Biochemist: Which surface of the target, a bacterial mRNA interferase, does this 70-residue minibinder cover?

The target: MKRGEVWWVNFDPSIGGEIQKQRPAIIVSNDASNQYLNRLQVIPLTSRVDRVYPSEAVIRINRRQSKAMADQLTTVSKKRLVNRMGKLSGSDLAKVEHAIMIQLGLMEIPQ

The starting binder: SEEELQSLFIFVGSPDMTKEETVADIREVEREFGLSEERIREGMRIRLSITSDPEQKRLISEALEEYLAS

Here is the predicted structure of the unmutated complex.
Amino acid sequence: MKRGEVWWVNFDPSIGGEIQKQRPAIIVSNDASNQYLNRLQVIPLTSRVDRVYPSEAVIRINRRQSKAMADQLTTVSKKRLVNRMGKLSGSDLAKVEHAIMIQLGLMEIPQ
Amino acid sequence: SEEELQSLFIFVGSPDMTKEETVADIREVEREFGLSEERIREGMRIRLSITSDPEQKRLISEALEEYLAS
């Protein structure tokens, strides 16, 4: 489980017997944290690319277009990661990083 | 590859999609990537195998059935 990987993730409550709705998400936490902790920070993906806010990034996973929603950045247990689906290119990960900085107020939105 | 096949169906069964949108998504994947019916069945089988939520299983199964009937 490394930064930039895309997984199907269970976002429902952490109760072990309840496996609920799955959504694709990108691991965005650093790899030292990913190695040592039982939890990660992820950003969900959506197929809805018709409107892109400044805290969102359009990216591709194996030619499939997606939108990363940095406003939905969240911490999940590693136990919530179901299946690996691929890894972002370095350039697409950089777009997601830019969206994260906007969302967290670490970068101003020009005009 | 099997990972690449899975990634084409990345949004199938997503809670922000209706059944109609899911069927349309499967058709778009078929058209855009030139997949055979066999490859679509395999990708959908993998998607079904990794979800245990009954509502998601039903939506995915119904969307596949509707796609195959068309």
């Amino acid at each position: 489980m490394k930064r930039g990987e895309v997984w199907w993730v269970n976002f429902d409550p952490s109760i072990g017997g309840e496996i609920q709705k799955q959504r694709p998400a990108i691991i965005v936490s650093n790899d030292a944290s990913n190695q040592y902790l039982n939890r990660l920070q992820v950003i969900p993906l959506t197929s809805r690319v018709d409107r892109v806010y400044p805290s969102e990034a359009v990216i591709r996973i194996n030619r499939r277009q997606s939108k990363a929603m940095a406003d939905q950045l969240t911490t999940v247990s590693k136990k919530r990661l179901v299946n690996r689906m691929g890894k972002l290119s370095g350039s697409d990960l950089a777009k997601v990083e830019h969206a994260i900085m906007i969302q967290l107020g670490l970068m101003e939105i020009p005009q | 590859s099997e990972e690449e096949l899975q990634s084409l169906f990345i949004f199938v069964g997503s809670p922000d999609m209706t059944k109609e949108e899911t069927v349309a998504d499967i058709r778009e994947v078929e058209r855009e990537f030139g997949l055979s019916e066999e490859r679509i069945r395999e990708g959908m089988r993998i998607r079904l195998s990794i979800t245990s939520d009954p509502e998601q299983k039903r939506l995915i199964s119904e969307a596949l059935e509707e796609y195959l009937a068309s």

Structural biologist: A patch of strands and loops. The target's Trp8, Pro24 and Met85 offer nonpolar surface, while its Lys21, Arg48, Arg64 and Arg84 pair with acidic binder side chains. Every structure and every change in binding we discuss is computed, with none measured.

Biochemist: The first step edits the binder with aspartate in place of Glu4, glutamine in place of Phe11, aspartate in place of Glu21 and glutamine in place of Glu55. What happens?

Structural biologist: It ranks far worse than the start, with no reliable pose. Glu4 lay against the target's Asn62 and Phe11 against its Pro24 and Leu45, while Glu21 and Glu55 formed salt bridges with its Arg48 and Lys21. Shortening or neutralizing those acids could weaken the bridges, but no edit can be singled out.

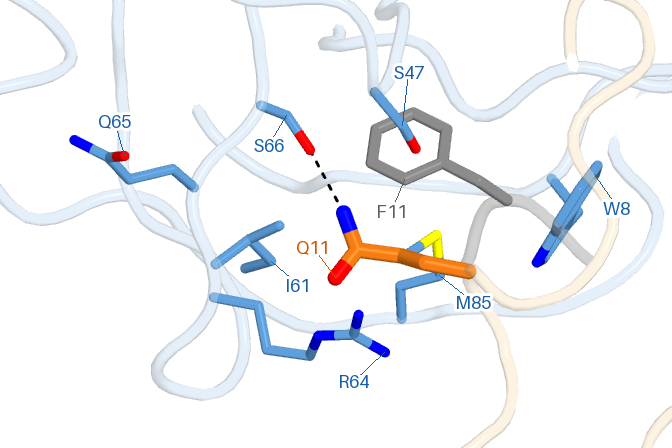
Glutamine in place of Phe11 near the target's Ser47, Arg64 and Ser66, with the old side chain gray, the new one orange and target residues blue. Each close-up shows one of several predicted models, with close polar atoms joined by dashes; the description keeps to bonds found in a majority of the models.

Biochemist: What about phenylalanine in place of Gln6, in the first helix?

Structural biologist: That is expected to reduce affinity sharply. Gln6 hydrogen-bonds to the target's Asn83, which a phenyl ring cannot do. The variant has no trustworthy pose, so that explanation is tentative.

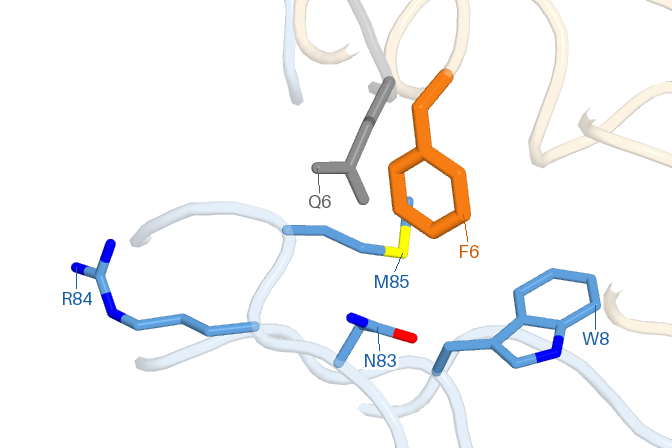
Phenylalanine in place of Gln6, with the target's Trp8, Asn83 and Met85.

Biochemist: And isoleucine in place of Leu5, methionine in place of Ile10 and methionine in place of Arg47?

Structural biologist: This is a better predicted binder, and it becomes the working design. Met10 keeps isoleucine's contacts with the target's Pro24 and Met85 and also reaches its Ile61. Met47, in the third helix, gives up a hydrogen bond to the target's Gln22 but stays on Trp8 and adds Met85. Position 5 makes no lasting contact. Flexible nonpolar chains plausibly suit this patch, though the credit belongs to the set.

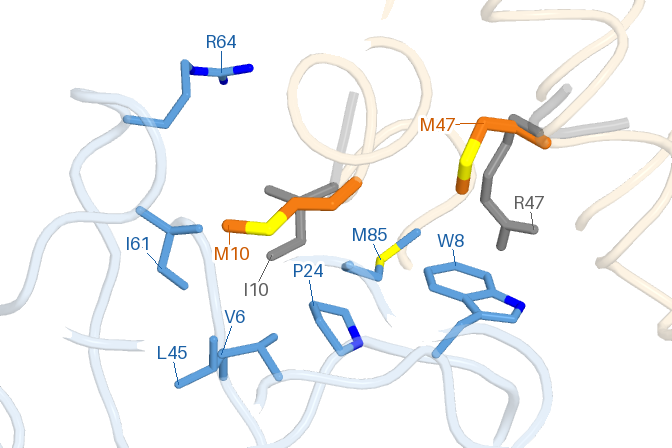
Methionine in place of both Ile10 and Arg47, with the target's Trp8, Pro24, Ile61 and Met85.

Biochemist: How about arginine in place of Gln6, alanine in place of Leu8, phenylalanine in place of Met47 and alanine in place of Ser52?

Structural biologist: Together they are predicted to be severely damaging, and no dependable pose emerges. Gln6 and Ser52 had hydrogen-bonded to the target's Asn83 and Gln22, Leu8's backbone to its Arg64, and Met47 lay on its Trp8. Lost polar groups or a rigid ring could each contribute.

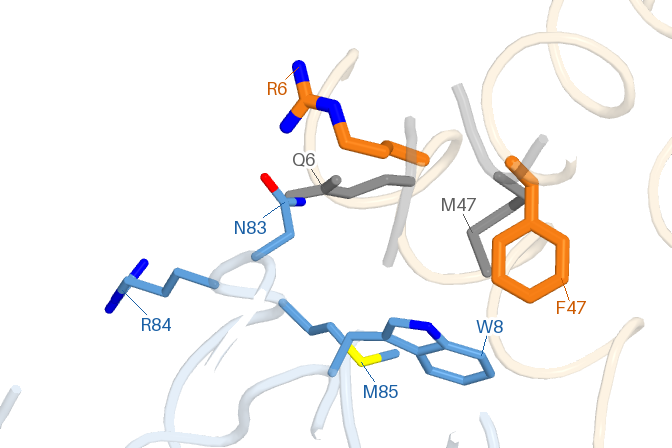
Arginine in place of Gln6 and phenylalanine in place of Met47, with the target's Trp8, Asn83 and Met85.

Biochemist: What does alanine in place of Phe11 do?

Structural biologist: It is expected to enhance affinity, so it joins the working design. The ring touched the target's Pro24, Leu45, Thr46, Ser47 and Ser66, whereas alanine only grazes Ser47. However, the binder's Leu8 and Phe33 now settle against the target's Arg64. Perhaps the ring was propping the surfaces apart: a well-connected side chain need not be a helpful one.

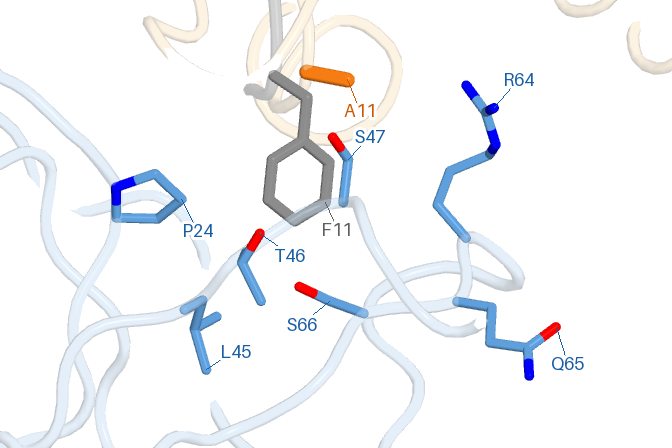
Alanine in place of Phe11, with the target's Pro24, Leu45, Ser47 and Ser66.

Biochemist: Now take phenylalanine in place of Leu8, lysine in place of Ala11 and aspartate in place of Met17.

Structural biologist: That ranks much worse, and the binder cannot be placed with confidence. Leu8 rested on the target's Arg64, while Ala11 and Met17 brushed its Ser47. Extra bulk or a positive charge near the target's arginines might be responsible, but the edits are inseparable here.

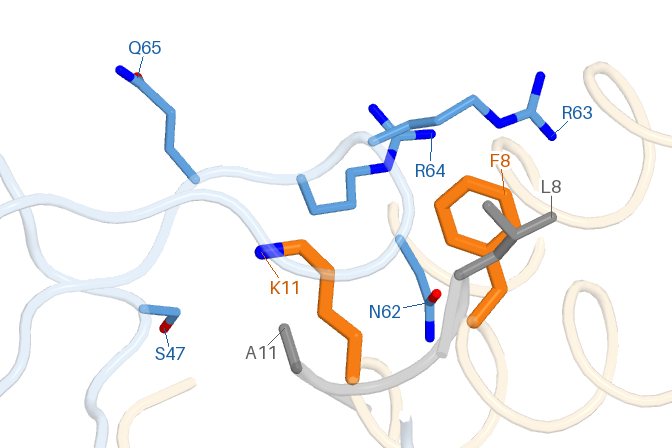
Phenylalanine in place of Leu8 and lysine in place of Ala11, with the target's Ser47, Arg63 and Arg64.

Biochemist: And phenylalanine in place of Gln6 on the present working design?

Structural biologist: It gives a far poorer predicted binder. The ring lies against the target's Asn83 and Met85, but glutamine's hydrogen bonds to Asn83 and the Arg84 backbone are gone. In this setting, packing apparently fails to repay their loss.

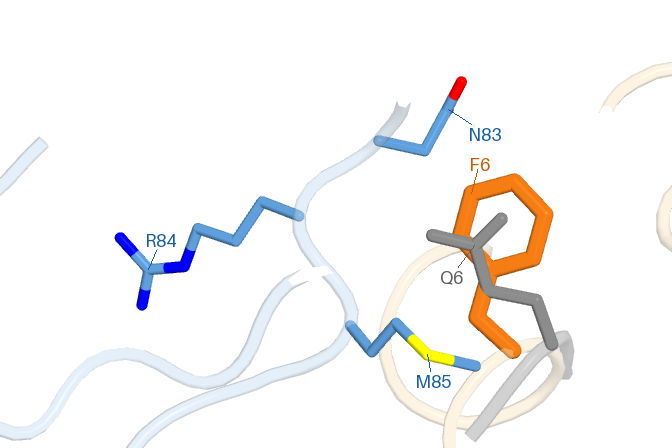
Phenylalanine in place of Gln6, with the target's Asn83, Arg84 and Met85.

Biochemist: What about arginine in place of Glu4?

Structural biologist: Predicted affinity drops steeply, and the pose becomes uncertain. Glu4 hydrogen-bonded to the target's Asn62 through its backbone, which arginine could also do. A likelier problem is the positive charge brought near the target's Arg63.

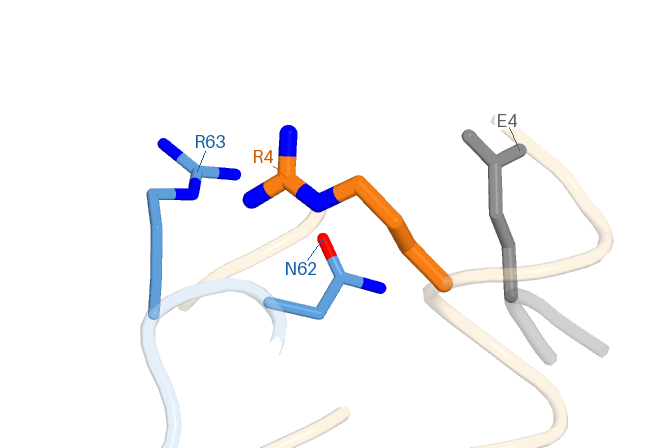
Arginine in place of Glu4, laid onto the earlier design's pose, with the target's Asn62 and Arg63.

Biochemist: Proline in place of Gln56, in the fourth helix?

Structural biologist: It ranks worse. Gln56 lay along the target's Lys21 and Gln22 and hydrogen-bonded to the Gln22 backbone. Proline holds no steady contact, and the binder's Asp53 and Glu55 also lose their salt bridges to Lys21. Lacking a backbone NH, proline may distort this end of the helix.

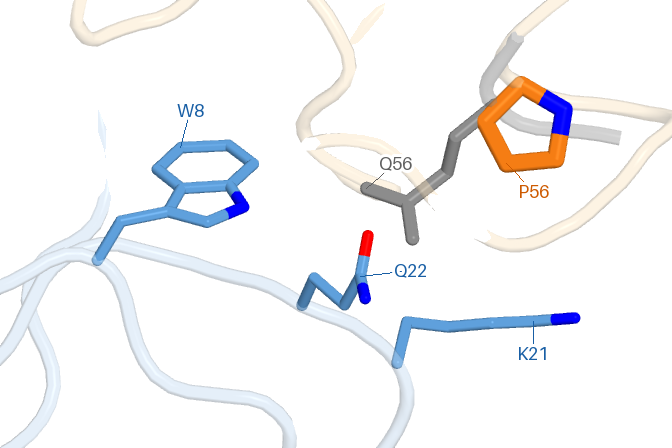
Proline in place of Gln56, with the target's Trp8, Lys21 and Gln22.

Biochemist: Consider tyrosine in place of Glu4, tryptophan in place of Ser7, tryptophan in place of Val29 and glutamate in place of Asp53.

Structural biologist: The combination is predicted to be highly damaging, with no credible pose. Glu4 and Ser7 hydrogen-bonded to the target's Asn62, Val29 skimmed its Arg64, and Asp53 paired with its Lys21. Every replacement is larger, so crowding is a reasonable guess.

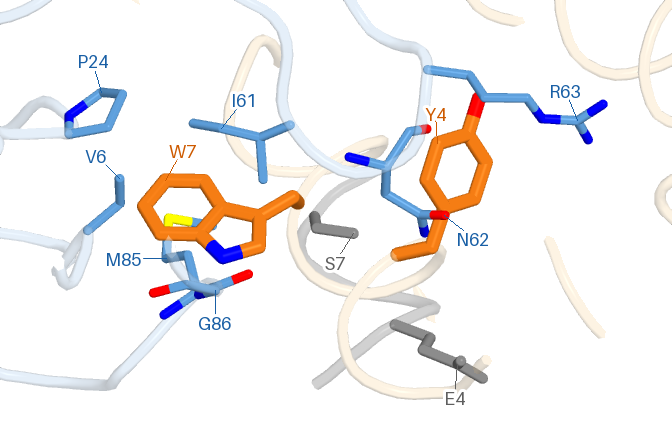
Tryptophan in place of Ser7 and tyrosine in place of Glu4, laid onto the earlier design's pose, with the target's Ile61, Asn62 and Met85.

Biochemist: And arginine in place of Glu32, isoleucine in place of Met47 and methionine in place of Gln56?

Structural biologist: These are expected to reduce affinity greatly, leaving the pose unresolved. Glu32 sat at the edge of the target's Arg63 and Arg64, where arginine could be repelled. Isoleucine might fit the target's Trp8 differently, and methionine cannot reproduce Gln56's hydrogen bond. Any of these could matter.

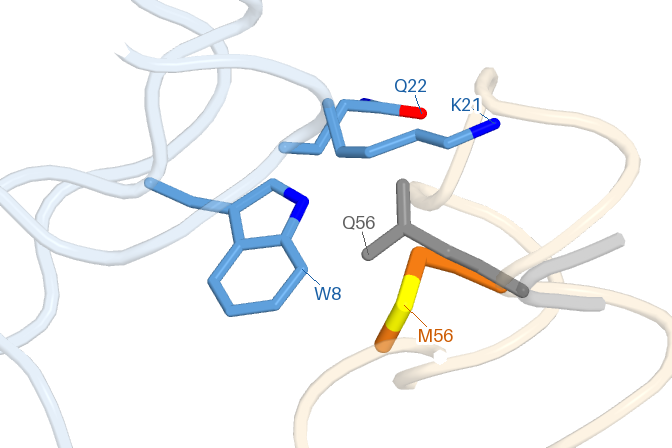
Methionine in place of Gln56, laid onto the earlier design's pose, with the target's Lys21 and Gln22.

Biochemist: What of arginine in place of Glu3, isoleucine in place of Phe33 and tryptophan in place of Met47?

Structural biologist: That is a much poorer predicted binder, also without a reliable pose. Glu3 formed a salt bridge with the target's Arg84, Phe33 rested on its Arg63 and Arg64, and Met47 on its Trp8. The step reverses a paired charge and reshapes packing, so the cause stays open.

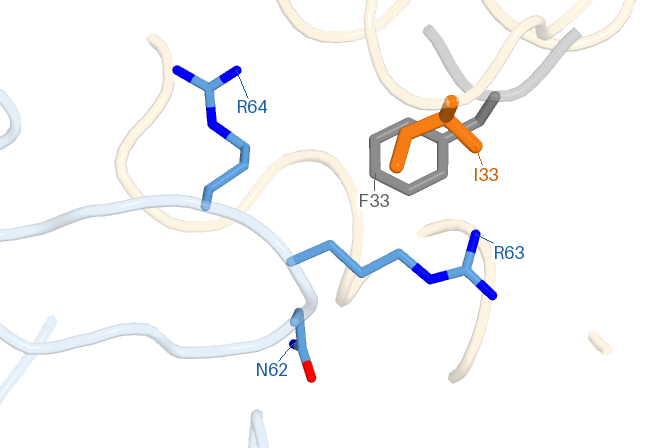
Isoleucine in place of Phe33, with the target's Asn62, Arg63 and Arg64.

Biochemist: Aspartate in place of Ser14, in the loop after the first helix?

Structural biologist: It is predicted to be advantageous and enters the working design. Serine scarcely reached the target's Ser47, whereas aspartate hydrogen-bonds to both its side chain and its backbone. That probably anchors the loop, and a negative charge suits the basic surroundings. Other contacts shift too: the binder's Gln6 gains a hydrogen bond to the target's Trp8, while Ile50 loses one.

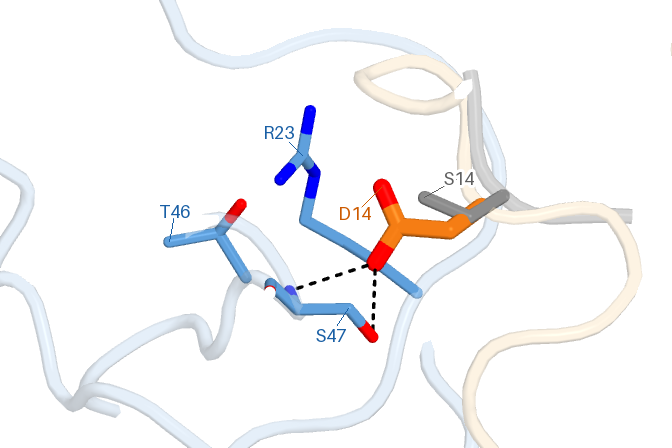
Aspartate in place of Ser14, with the target's Arg23, Thr46 and Ser47.

Biochemist: With Asp14 present, how does phenylalanine in place of Gln6 fare?

Structural biologist: It ranks worse. The ring meets the target's Asn83 and Met85 but forfeits the hydrogen bond to Trp8. The binder's Ser52 and Asp53 gain bonds to the target's Gln22, seemingly without making up the difference.

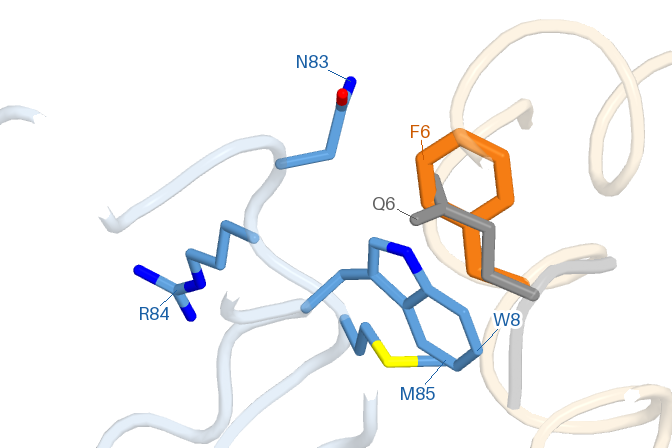
Phenylalanine in place of Gln6, with the target's Trp8, Asn83 and Met85.

Biochemist: And phenylalanine in place of Gln6 with isoleucine in place of Val12 and glutamine in place of Glu30?

Structural biologist: The result is a poorer predicted binder than the working design. Phe6 makes the same trade, Ile12 only just reaches the target's Trp8, and position 30 stays clear of the target. The binder's Met10 and Glu32 also let go of the target's Arg64, which may add to the cost.

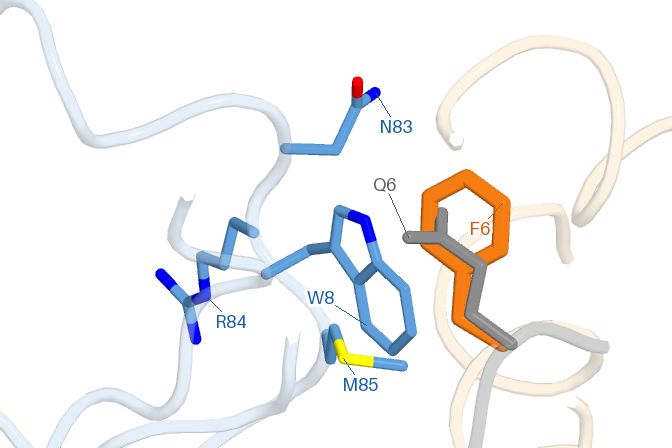
Phenylalanine in place of Gln6, with the target's Trp8, Asn83, Arg84 and Met85.

Biochemist: What about arginine in place of Glu21, in the second helix?

Structural biologist: That is expected to reduce affinity substantially. Glu21 forms a salt bridge with the target's Arg48, while arginine brings a like charge and finds no stable partner. The binder's Glu2 also takes over from Glu3 at the target's Arg84. Since this edit stands alone, it argues that position 21 needs its acid.

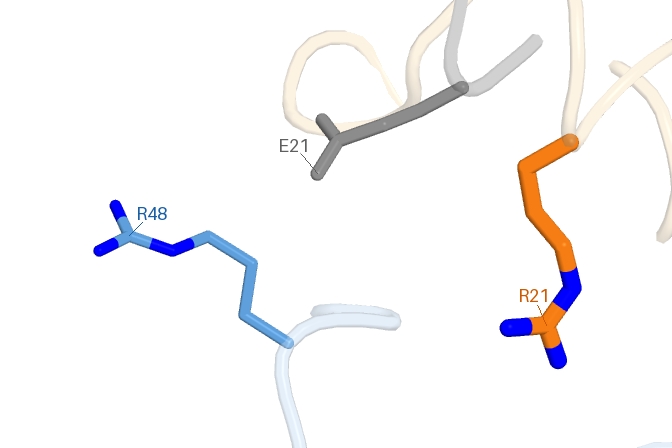
Arginine in place of Glu21, with the target's Arg48.

Biochemist: And aspartate in place of Glu4 by itself?

Structural biologist: It is predicted to be tolerated, ranking about the same, and is not carried forward. Glu4 now only grazes the target's Asn62, while Asp4 makes a backbone hydrogen bond to it. Given the arginine result, charge seems to matter more here than the acid's length.

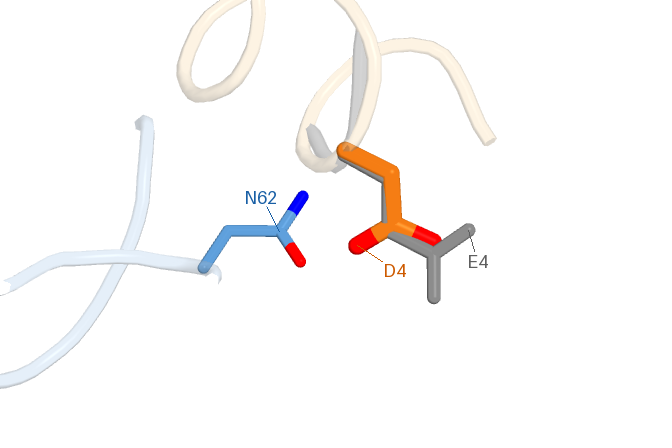
Aspartate in place of Glu4, with the target's Asn62.

Biochemist: Suppose aspartate in place of Glu4 comes with phenylalanine in place of Gln6, glutamine in place of Glu30 and valine in place of Leu64.

Structural biologist: That ranks better, and all four edits pass into the working design. Phe6 now lies against the target's Asn62 and Met85, rather than Asn83. The binder's Glu3 swaps its salt bridge from the target's Arg84 to Arg63, and Ser7 hydrogen-bonds to the Asn62 backbone. Asp4, Gln30 and Val64 make no steady target contact. The first helix seems to sit differently, which may accommodate the ring, but the contacts don't reveal which edit causes that.

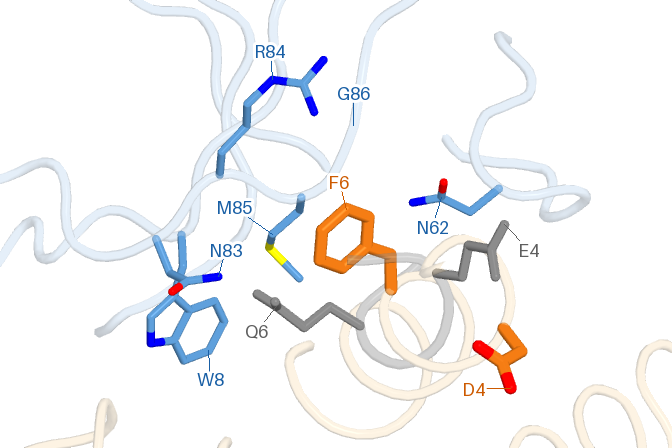
Phenylalanine in place of Gln6 and aspartate in place of Glu4, with the target's Asn62, Asn83 and Met85.

Biochemist: What does proline in place of Glu3 do?

Structural biologist: It is predicted to be very damaging. Proline still touches the target's Asn62 but cannot form the salt bridge to Arg63. The binder's Phe6 returns from Asn62 to the target's Asn83, and Phe9 leaves its Met85. Glu3 may therefore help hold the helix in its new position.

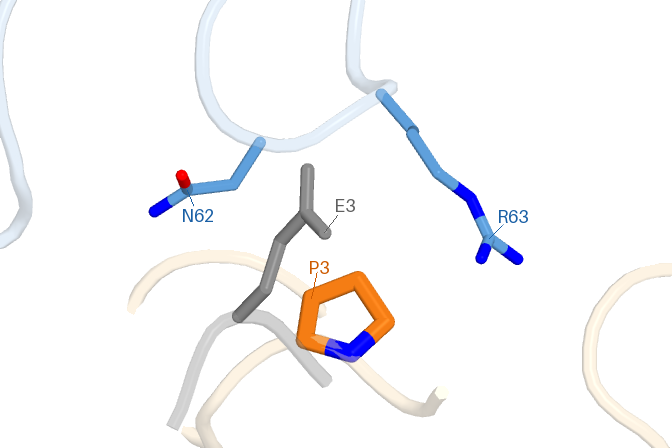
Proline in place of Glu3, with the target's Asn62 and Arg63.

Biochemist: Which design is best overall?

Structural biologist: The working design from before that proline edit. It ranks far better than the start, has a confidently modelled interface, and carries Asp4, Ile5, Phe6, Met10, Ala11, Asp14, Gln30, Met47 and Val64.

Its sequence: SEEDIFSLFMAVGDPDMTKEETVADIREVQREFGLSEERIREGMRIMLSITSDPEQKRLISEAVEEYLAS

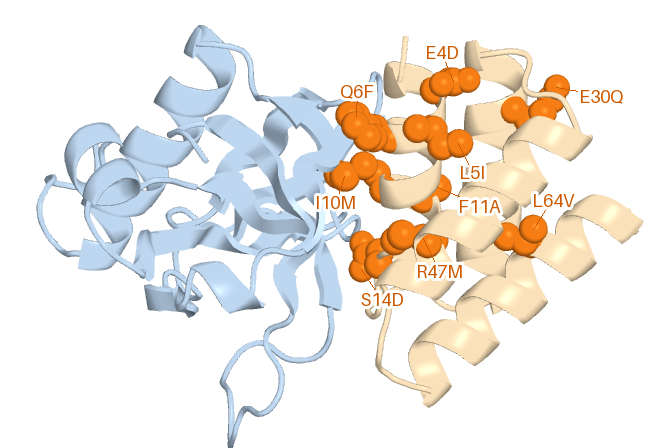
The whole final complex, with the target pale blue, the binder pale orange and side chains that differ from the start as orange spheres.

Biochemist: So what does this target want from a binder?

Structural biologist: The predictions favor acids facing its basic residues: the binder's Glu3 and Glu32 at the target's Arg63, Asp16 at its Arg23, Glu21 at its Arg48, Asp25 at its Arg64, and Asp53 and Glu55 at its Lys21. They favor hydrogen bonds from the binder's Asp14 to the target's Ser47, from Ser7 to its Asn62, and from Ser52 and Gln56 to its Gln22.

Nonpolar binder side chains cover the rest, with Phe9 and Met10 on the target's Met85, Met47 and Ile50 on its Trp8, and Phe33 on its Arg63. Binder position 11 fares best small. Position 6 depends on context: glutamine beats phenylalanine in every isolated comparison, and the ring appears in an improved design only when it lies against the target's Asn62. The predictions argue against arginine at binder positions 4 and 21, proline at 3 and 56, and, less certainly, several bulky additions at once.